# A nanobody against a bacterial carrier domain, swap by swap

The surface this nanobody covered on its target, a bacterial carrier domain-containing protein, was mostly one face of the N-terminal helix and the long loop after it. It mixed acidic and polar side chains with small hydrophobic patches and exposed backbone.

Target sequence: MDTQTILDQLSLIFQEILKRDNIALTSETTAQDVEGWNSLTNMLLISRIEKEFNVHFTFRDIVRFKNVGDICSAILTKTK

Starting nanobody (VHH): QVQLVESGGGVVQPGRSLRLSCAASGFTPDWTSMGWYRQAPGKQRELVARINLRFGITNYADSVKGRFTISRDNSKNTMYLQMNSLKPEDTAVYYCAALEKTSPSLGYYHWGQGTQVTVSS

A model of the two together, with the target as the first chain:
Amino acid sequence: MDTQTILDQLSLIFQEILKRDNIALTSETTAQDVEGWNSLTNMLLISRIEKEFNVHFTFRDIVRFKNVGDICSAILTKTK
Amino acid sequence: QVQLVESGGGVVQPGRSLRLSCAASGFTPDWTSMGWYRQAPGKQRELVARINLRFGITNYADSVKGRFTISRDNSKNTMYLQMNSLKPEDTAVYYCAALEKTSPSLGYYHWGQGTQVTVSS
């Protein structure tokens, strides 16, 4: 599984949770780039990602995420 | 206006083949890739195959590798998905998609309407 495949899956999750049908994420995407991505929806997104990839994010993981690329890297590490 | 129109779906028996087509109109040079996604009832939409438009690099979901082939015909602005050795697990609505990169940090999917593929005996 590669980074672009993870980005595709994350984009689908963001579209579902944020009710935005067409968002396509990049590794550089931040919360400032995406309308509706705030602290409440972030926790919904994290929970949904954990289910999709069968991974667990610690509090330390979550507070360190600065962009979508960081989330992809964490998923890659946790699914090895 | 960008529009993607899928065709070629249908009902087939396991082990058979289908070829999906995606005709694109309203072409824009900002498209970076095209792909096929599928969604089975009660499941999330998932990537099946993707092709990079500049370099032609393809990617496939593990569940379809060796059975499905994505290709495109630049002269007709059409993308194809050849689906061989179909299994009941391949039953889904198949969507064509084009990815437009609008900035370094965000892009935009263009979705087709979907075409149903049903594999059952």
């Amino acid at each position: 599984m590669d980074t672009q495949t993870i980005l595709d899956q994350l984009s689908l999750i963001f579209q579902e949770i944020l009710k935005r049908d067409n968002i396509a994420l990049t590794s550089e995407t931040t919360a400032q780039d995406v309308e509706g991505w705030n602290s409440l929806t972030n926790m919904l997104l994290i929970s949904r990602i954990e289910k999709e990839f069968n991974v667990h994010f610690t509090f330390r993981d979550i507070v360190r995420f600065k962009n979508v690329g960081d989330i992809c890297s964490a998923i890659l590490t946790k699914t090895k | 206006q960008v529009q993607l129109v899928e065709s070629g779906g249908g009902v087939v028996q396991p082990g058979r083949s289908l070829r999906l087509s995606c005709a694109a109109s309203g072409f824009t040079p900002d498209w970076t890739s095209m792909g096929w996604y599928r969604q089975a009832p009660g499941k999330q939409r998932e990537l099946v195959a993707r092709i990079n438009l500049r370099f032609g690099i393809t990617n496939y979901a593990d569940s379809v590798k060796g059975r499905f082939t994505i290709s495109r015909d630049n002269s007709k602005n059409t993308m194809y998905l050849q689906m061989n050795s179909l299994k009941p697990e391949d039953t889904a609505v198949y969507y064509c998609a084009a990815l437009e990169k609008t900035s370094p940090s965000l892009g935009y999917y263009h979705w087709g309407q979907g075409t149903q593929v049903t594999v059952s005996s």

All structures and binding effects here were predicted by computer, and none was measured at the bench. Numbering is sequential along each chain and follows no antibody scheme. Each variant was built on and compared with the best design so far, which I call the template.

At the start, the binder's CDR3 lay along the target loop. Binder G107 and Y109 made backbone-to-backbone hydrogen bonds with target A24 and N22, respectively, while binder P104 and S105 met the stretch from target T26 to D33. On the helix, binder R50 formed a salt bridge with target D8, and framework residues Y37 and W111 rested against target L12.

## CDR3 and the target's helix and loop

The bottom line on S105Q/L106W was poorer predicted binding. Binder S105 had leaned on target E28 and hydrogen-bonded to T29 and D33, while binder L106 only grazed the loop. The variant could not be placed reliably on the target. Two larger side chains may have crowded this stretch, but their effects could not be separated. The starting design remained the template.

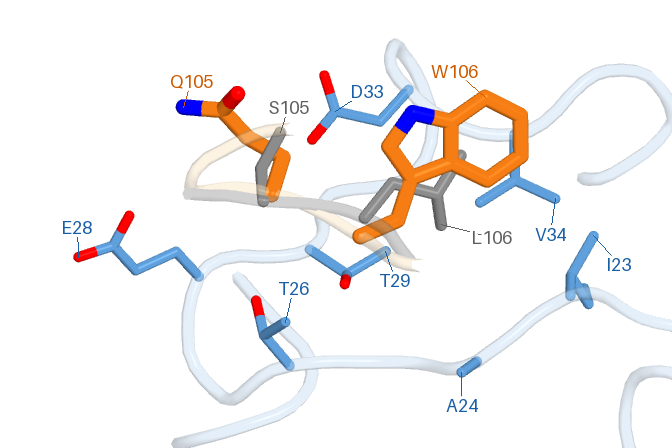
S105Q/L106W near target T26, E28, T29 and D33, with old side chains in gray, new ones in orange and target residues in blue. Dashes in these pictures mark polar contacts in a single prediction; a bond that most other predictions lack is treated as absent in the text.

For L99I/Y109F, predicted affinity showed an improvement over the template. Binder position 99 skimmed target A24 as either leucine or isoleucine. Removing the hydroxyl at binder 109 cost a hydrogen bond to target D8, but the ring still sat against S11, N22, I23 and A24, and the backbone bond to N22 held. A partly buried hydroxyl has to shed water, so that lost bond may have been worth little. Neither swap was tested alone, and both were carried forward.

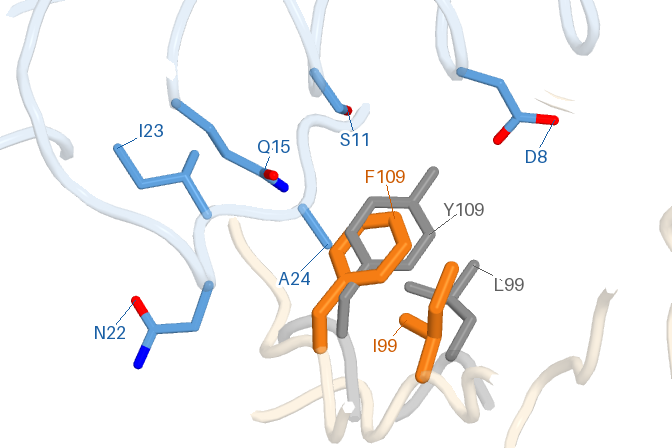
L99I/Y109F with target D8, S11, N22, I23 and A24.

Following Y108G, the target was expected to be bound far worse than by the template. Binder Y108 had both lain against target N22 and hydrogen-bonded to it, and with glycine no dependable complex emerged. Losing the side chain probably removed that support and also loosened the backbone between binder G107 and F109, which paired with the target loop.

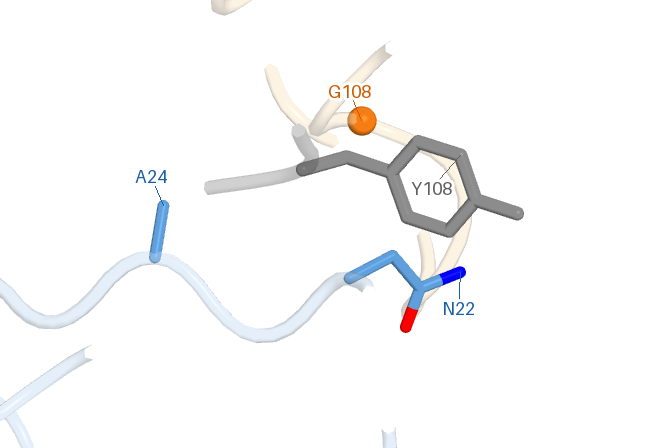
Y108G laid onto the earlier design's pose, beside target N22 and A24.

Judged against the template, R50N/F109W gave diminished predicted binding. Binder R50 had touched target Q4 and paired with the charge of D8, while binder F109 fitted between helix and loop. Asparagine is shorter than arginine and uncharged, and tryptophan is bulkier than phenylalanine. Either could have hurt, and the variant's placement was too uncertain to tell.

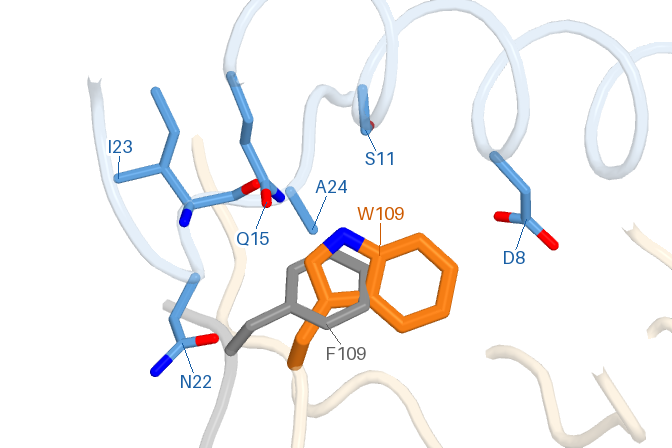
The F109W swap of R50N/F109W, with target D8, S11, Q15 and N22 to A24.

The computed effect of L106Y on binding was negative. Binder L106 had brushed target I23, A24, T26, T29, D33 and V34. Tyrosine kept those glancing contacts except the one to V34, and its ring and hydroxyl gained nothing firm. So small a difference did not really explain the decline.

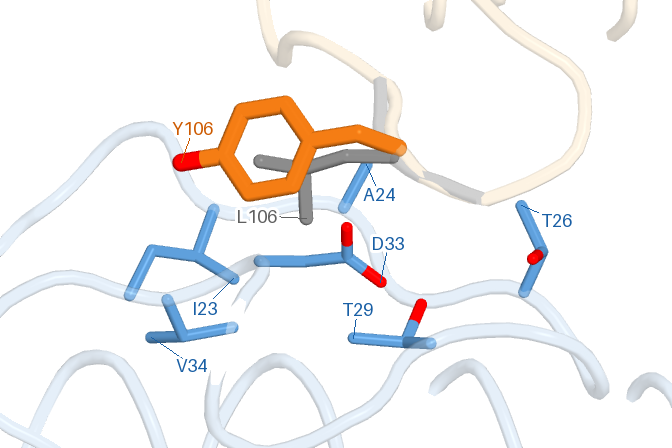
L106Y beside target I23, A24, T26, T29, D33 and V34.

Modelled affinity after Y108R increased relative to the template. The arginine still lay against target N22, though without the tyrosine's hydrogen bond, and binder W111 gained packing against target D21. A long side chain seemed able to give the support that glycine could not. Positive charge may also have suited this acidic target, although no salt bridge appeared. Y108R joined the template.

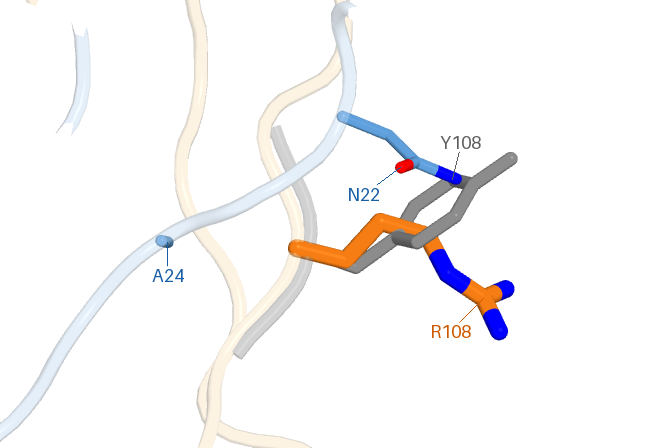
Y108R next to target N22 and A24.

S105A came down to essentially no change in predicted binding. Alanine gave up the serine's hydrogen bond to target D33 and its contact with E28, but the backbone hydrogen bonds to T26 and T29 survived. That suggested the main chain mattered more here than the hydroxyl. The template kept serine.

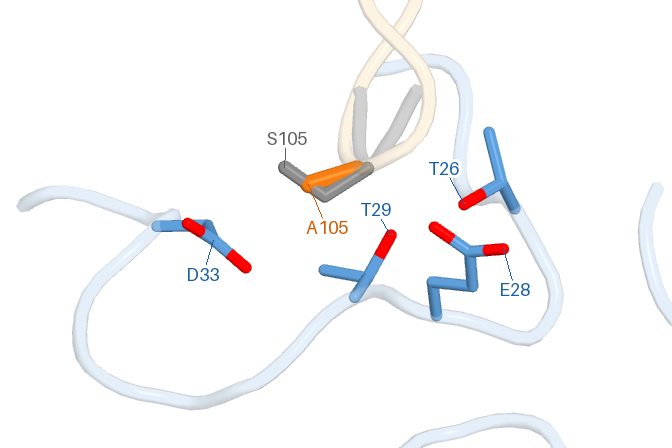
S105A with target T26, E28, T29 and D33.

With G107A, computed affinity showed a steep decline from the template. The alanine touched target A24, but the backbone-to-backbone hydrogen bond to that residue disappeared. Binder S105 also lost its bond to target T26, and binder R108 came off target N22. New packing of binder L106 on target D33 and binder F109 on target S11 did not compensate. Apparently even a methyl group was enough to keep the two backbones from pairing at this spot.

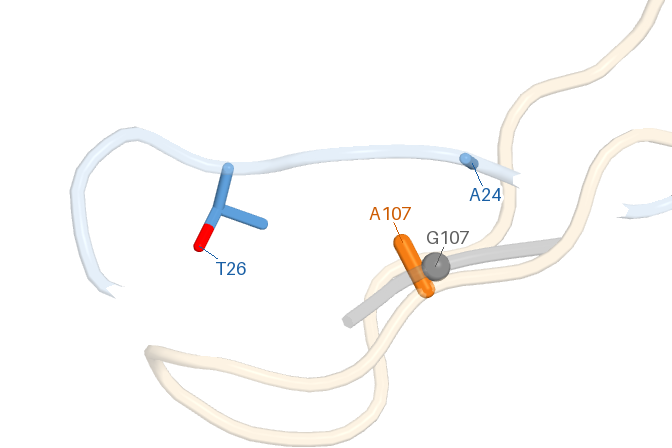
G107A against target A24 and T26.

## CDR2, CDR1 and the center of the interface

After R50S/F109M, the target was predicted to be bound about as well as by the template. Serine at binder 50 replaced the salt bridge to target D8 with a hydrogen bond and no longer reached Q4. Methionine at binder 109 kept the backbone bond and packing with target N22 but let go of I23 and A24. Nearby, binder I99 and L106 settled against target A24 and L25, respectively, while binder P104 lost its bond to target T26. These adjustments may have balanced out, so the salt bridge looked dispensable, at least in this combination. Neither swap was kept.

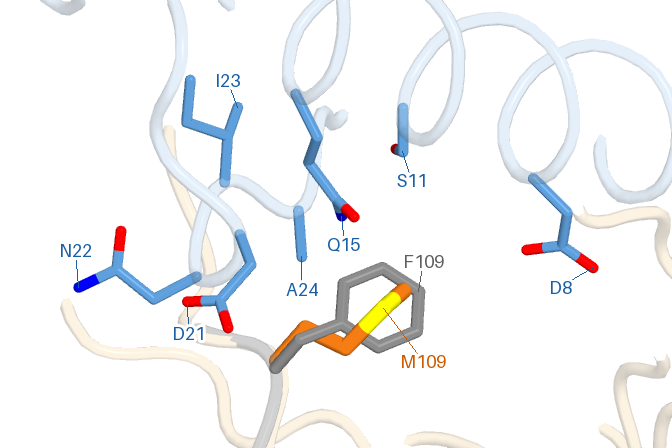
The F109M swap of R50S/F109M, with target D8, S11, Q15 and D21 to A24.

Compared with the template, F55S conferred improved binding in the model. Neither residue at this CDR2 position made lasting contact with the target, though binder F109 gained packing against target S11. Replacing a large hydrophobic group with a small polar one may have changed how the binder settled, but the contacts offered no direct explanation. F55S was carried forward.

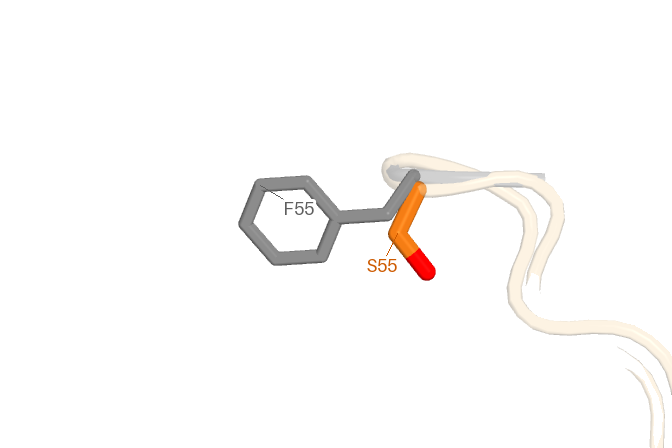
F55S, with no target residue close enough to be drawn.

The predicted effect of N59K/G107W on binding was strongly negative. Binder N59 had hydrogen-bonded to target D2, and binder G107 had paired with the backbone of target A24. The variant found no convincing position on the target. Since alanine alone had been so costly at 107, tryptophan there was the likelier cause, although the lysine's part remained unknown.

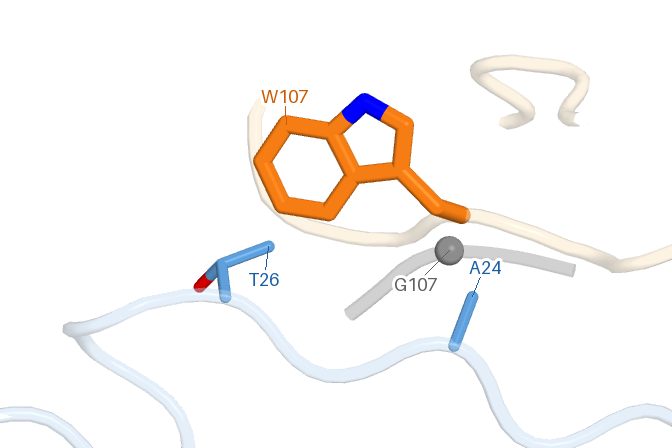
The G107W swap of N59K/G107W, laid onto the earlier design's pose beside target A24 and T26.

Following W31I, expected affinity rose above the template's. This CDR1 position had no persistent contact with the target as either tryptophan or isoleucine. The only interface change was the loss of binder S105's backbone bond to target T26, so the contacts left the gain unexplained. W31I entered the template.

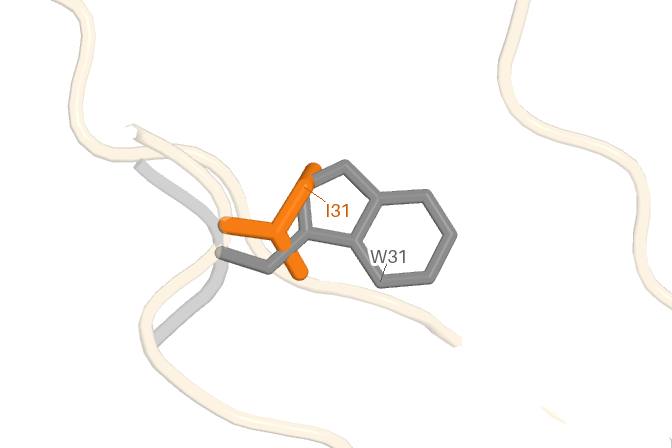
W31I, with no target residue within drawing range.

The verdict on F109W alone was much poorer predicted binding. The indole kept the backbone bond to target N22 and reached L12, but lost I23. Meanwhile binder Y37 came off target L12, binder L47 came off target D8, and the backbone bond to target T26 passed from binder P104 to S105. My reading is that the larger ring pushed the framework away from the helix. This swap could also have accounted for the earlier R50N/F109W result.

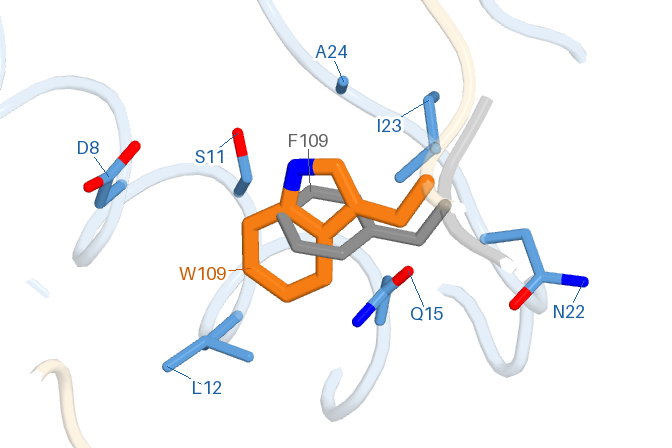
F109W among target D8, S11, L12, N22, I23 and A24.

For D30S, computed affinity showed no real departure from the template. Neither aspartate nor serine at this CDR1 position engaged the target steadily. Removing a negative charge might seem useful against an acidic surface, but this one was probably too far away to matter. The template kept aspartate.

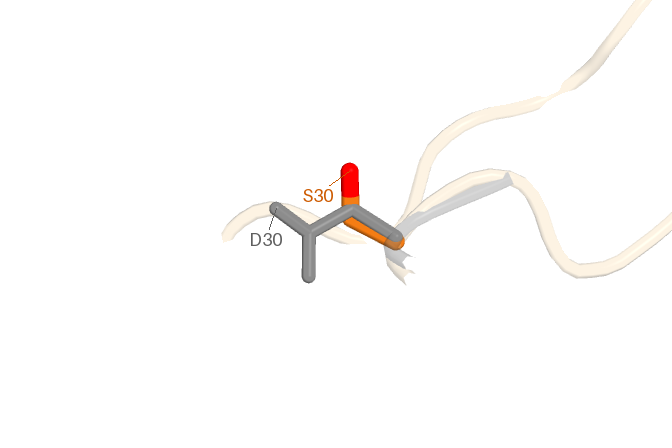
D30S, with no target residue near enough to show.

With F109H, the model had the target bound far more weakly than by the template. Binder F109 had nestled against target S11, N22, I23 and A24, whereas the histidine variant gave no trustworthy arrangement. Imidazole is smaller and more polar than a phenyl ring, and likely suited this partly hydrophobic site poorly. Together with methionine's tolerance alongside R50S, that suggested nonpolar character and fit counted for more than aromaticity.

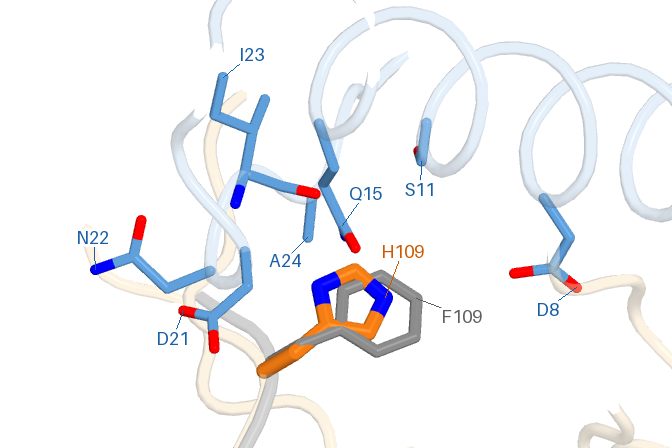
F109H laid onto the earlier design's pose, with target D8, S11, Q15 and D21 to A24.

Set against the template, N52S made no appreciable difference to predicted binding. This CDR2 position held no stable contact with the target before or after, so trading one small polar side chain for another presumably left little to gain or lose. Asparagine stayed.

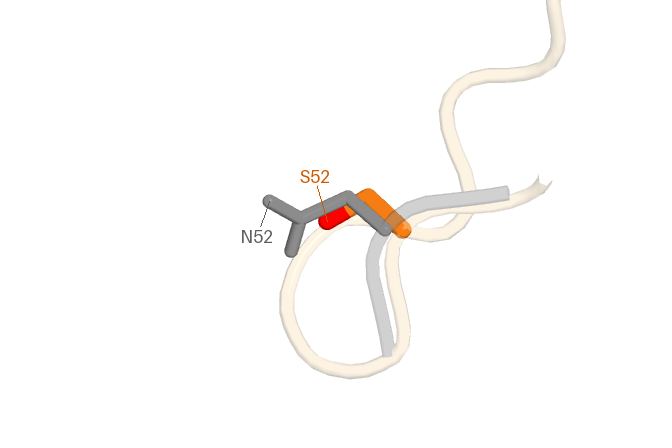
N52S, with no target residue close enough to appear.

The modelled effect of S105R on binding was neutral. Arginine kept the contact with target E28 and the backbone bond to T29, added a backbone bond to T26, and lay against D33, replacing the serine's hydrogen bond with a salt bridge. The cost of ordering and desolvating a long charged side chain may have cancelled those gains. As with alanine, the position seemed fairly indifferent, and serine stayed.

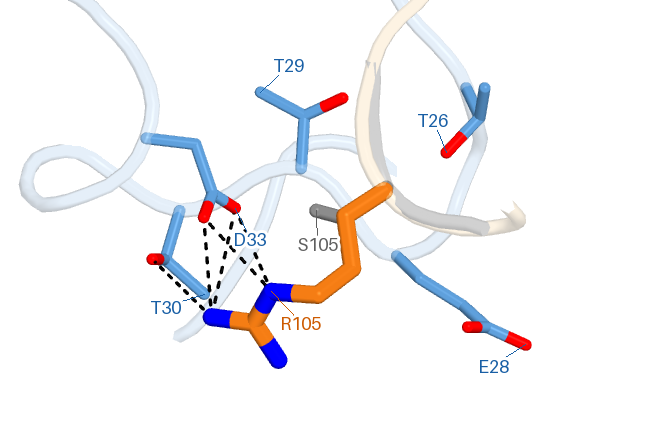
S105R with target T26, E28, T29, T30 and D33.

## The whole interface

The best design overall carried W31I/F55S/L99I/Y108R/Y109F. It was predicted to bind far better than the start, and its interface was modelled with confidence.

Final sequence: QVQLVESGGGVVQPGRSLRLSCAASGFTPDITSMGWYRQAPGKQRELVARINLRSGITNYADSVKGRFTISRDNSKNTMYLQMNSLKPEDTAVYYCAAIEKTSPSLGRFHWGQGTQVTVSS

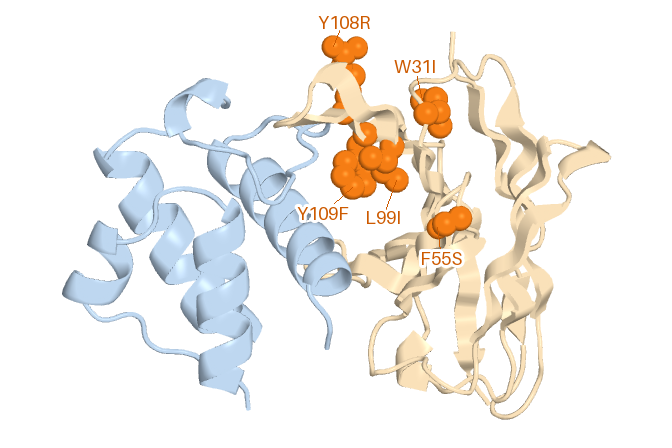
The final complex, with the target in pale blue, the binder in pale orange and the side chains that differ from the start as orange spheres.

Above all, the predictions favored a CDR3 lying backbone to backbone with target N22 and A24. That called for glycine at binder 107 and a substantial side chain at 108 to rest on target N22, with arginine ahead of tyrosine. At binder 109 they favored a moderately sized nonpolar group, with phenylalanine spanning target S11, N22, I23 and A24. Binder P104 and S105 added backbone bonds to target T26 and T29, and position 105 accepted serine, alanine or arginine about equally.

On the helix side, the best model had binder Y37 and W111 covering target L12, binder Y37, L47 and R50 surrounding target D8, and binder N59 bonding to target D2. The framework contacts were never varied, and serine could stand in at 50 when paired with F109M. Away from the contact surface, isoleucine at binder 31 and serine at 55 were preferred to large aromatics, for unclear reasons.

The binder changes that the predictions argued against were added bulk at 107, glycine at 108, tryptophan or histidine at 109, and tyrosine, possibly also tryptophan, at 106.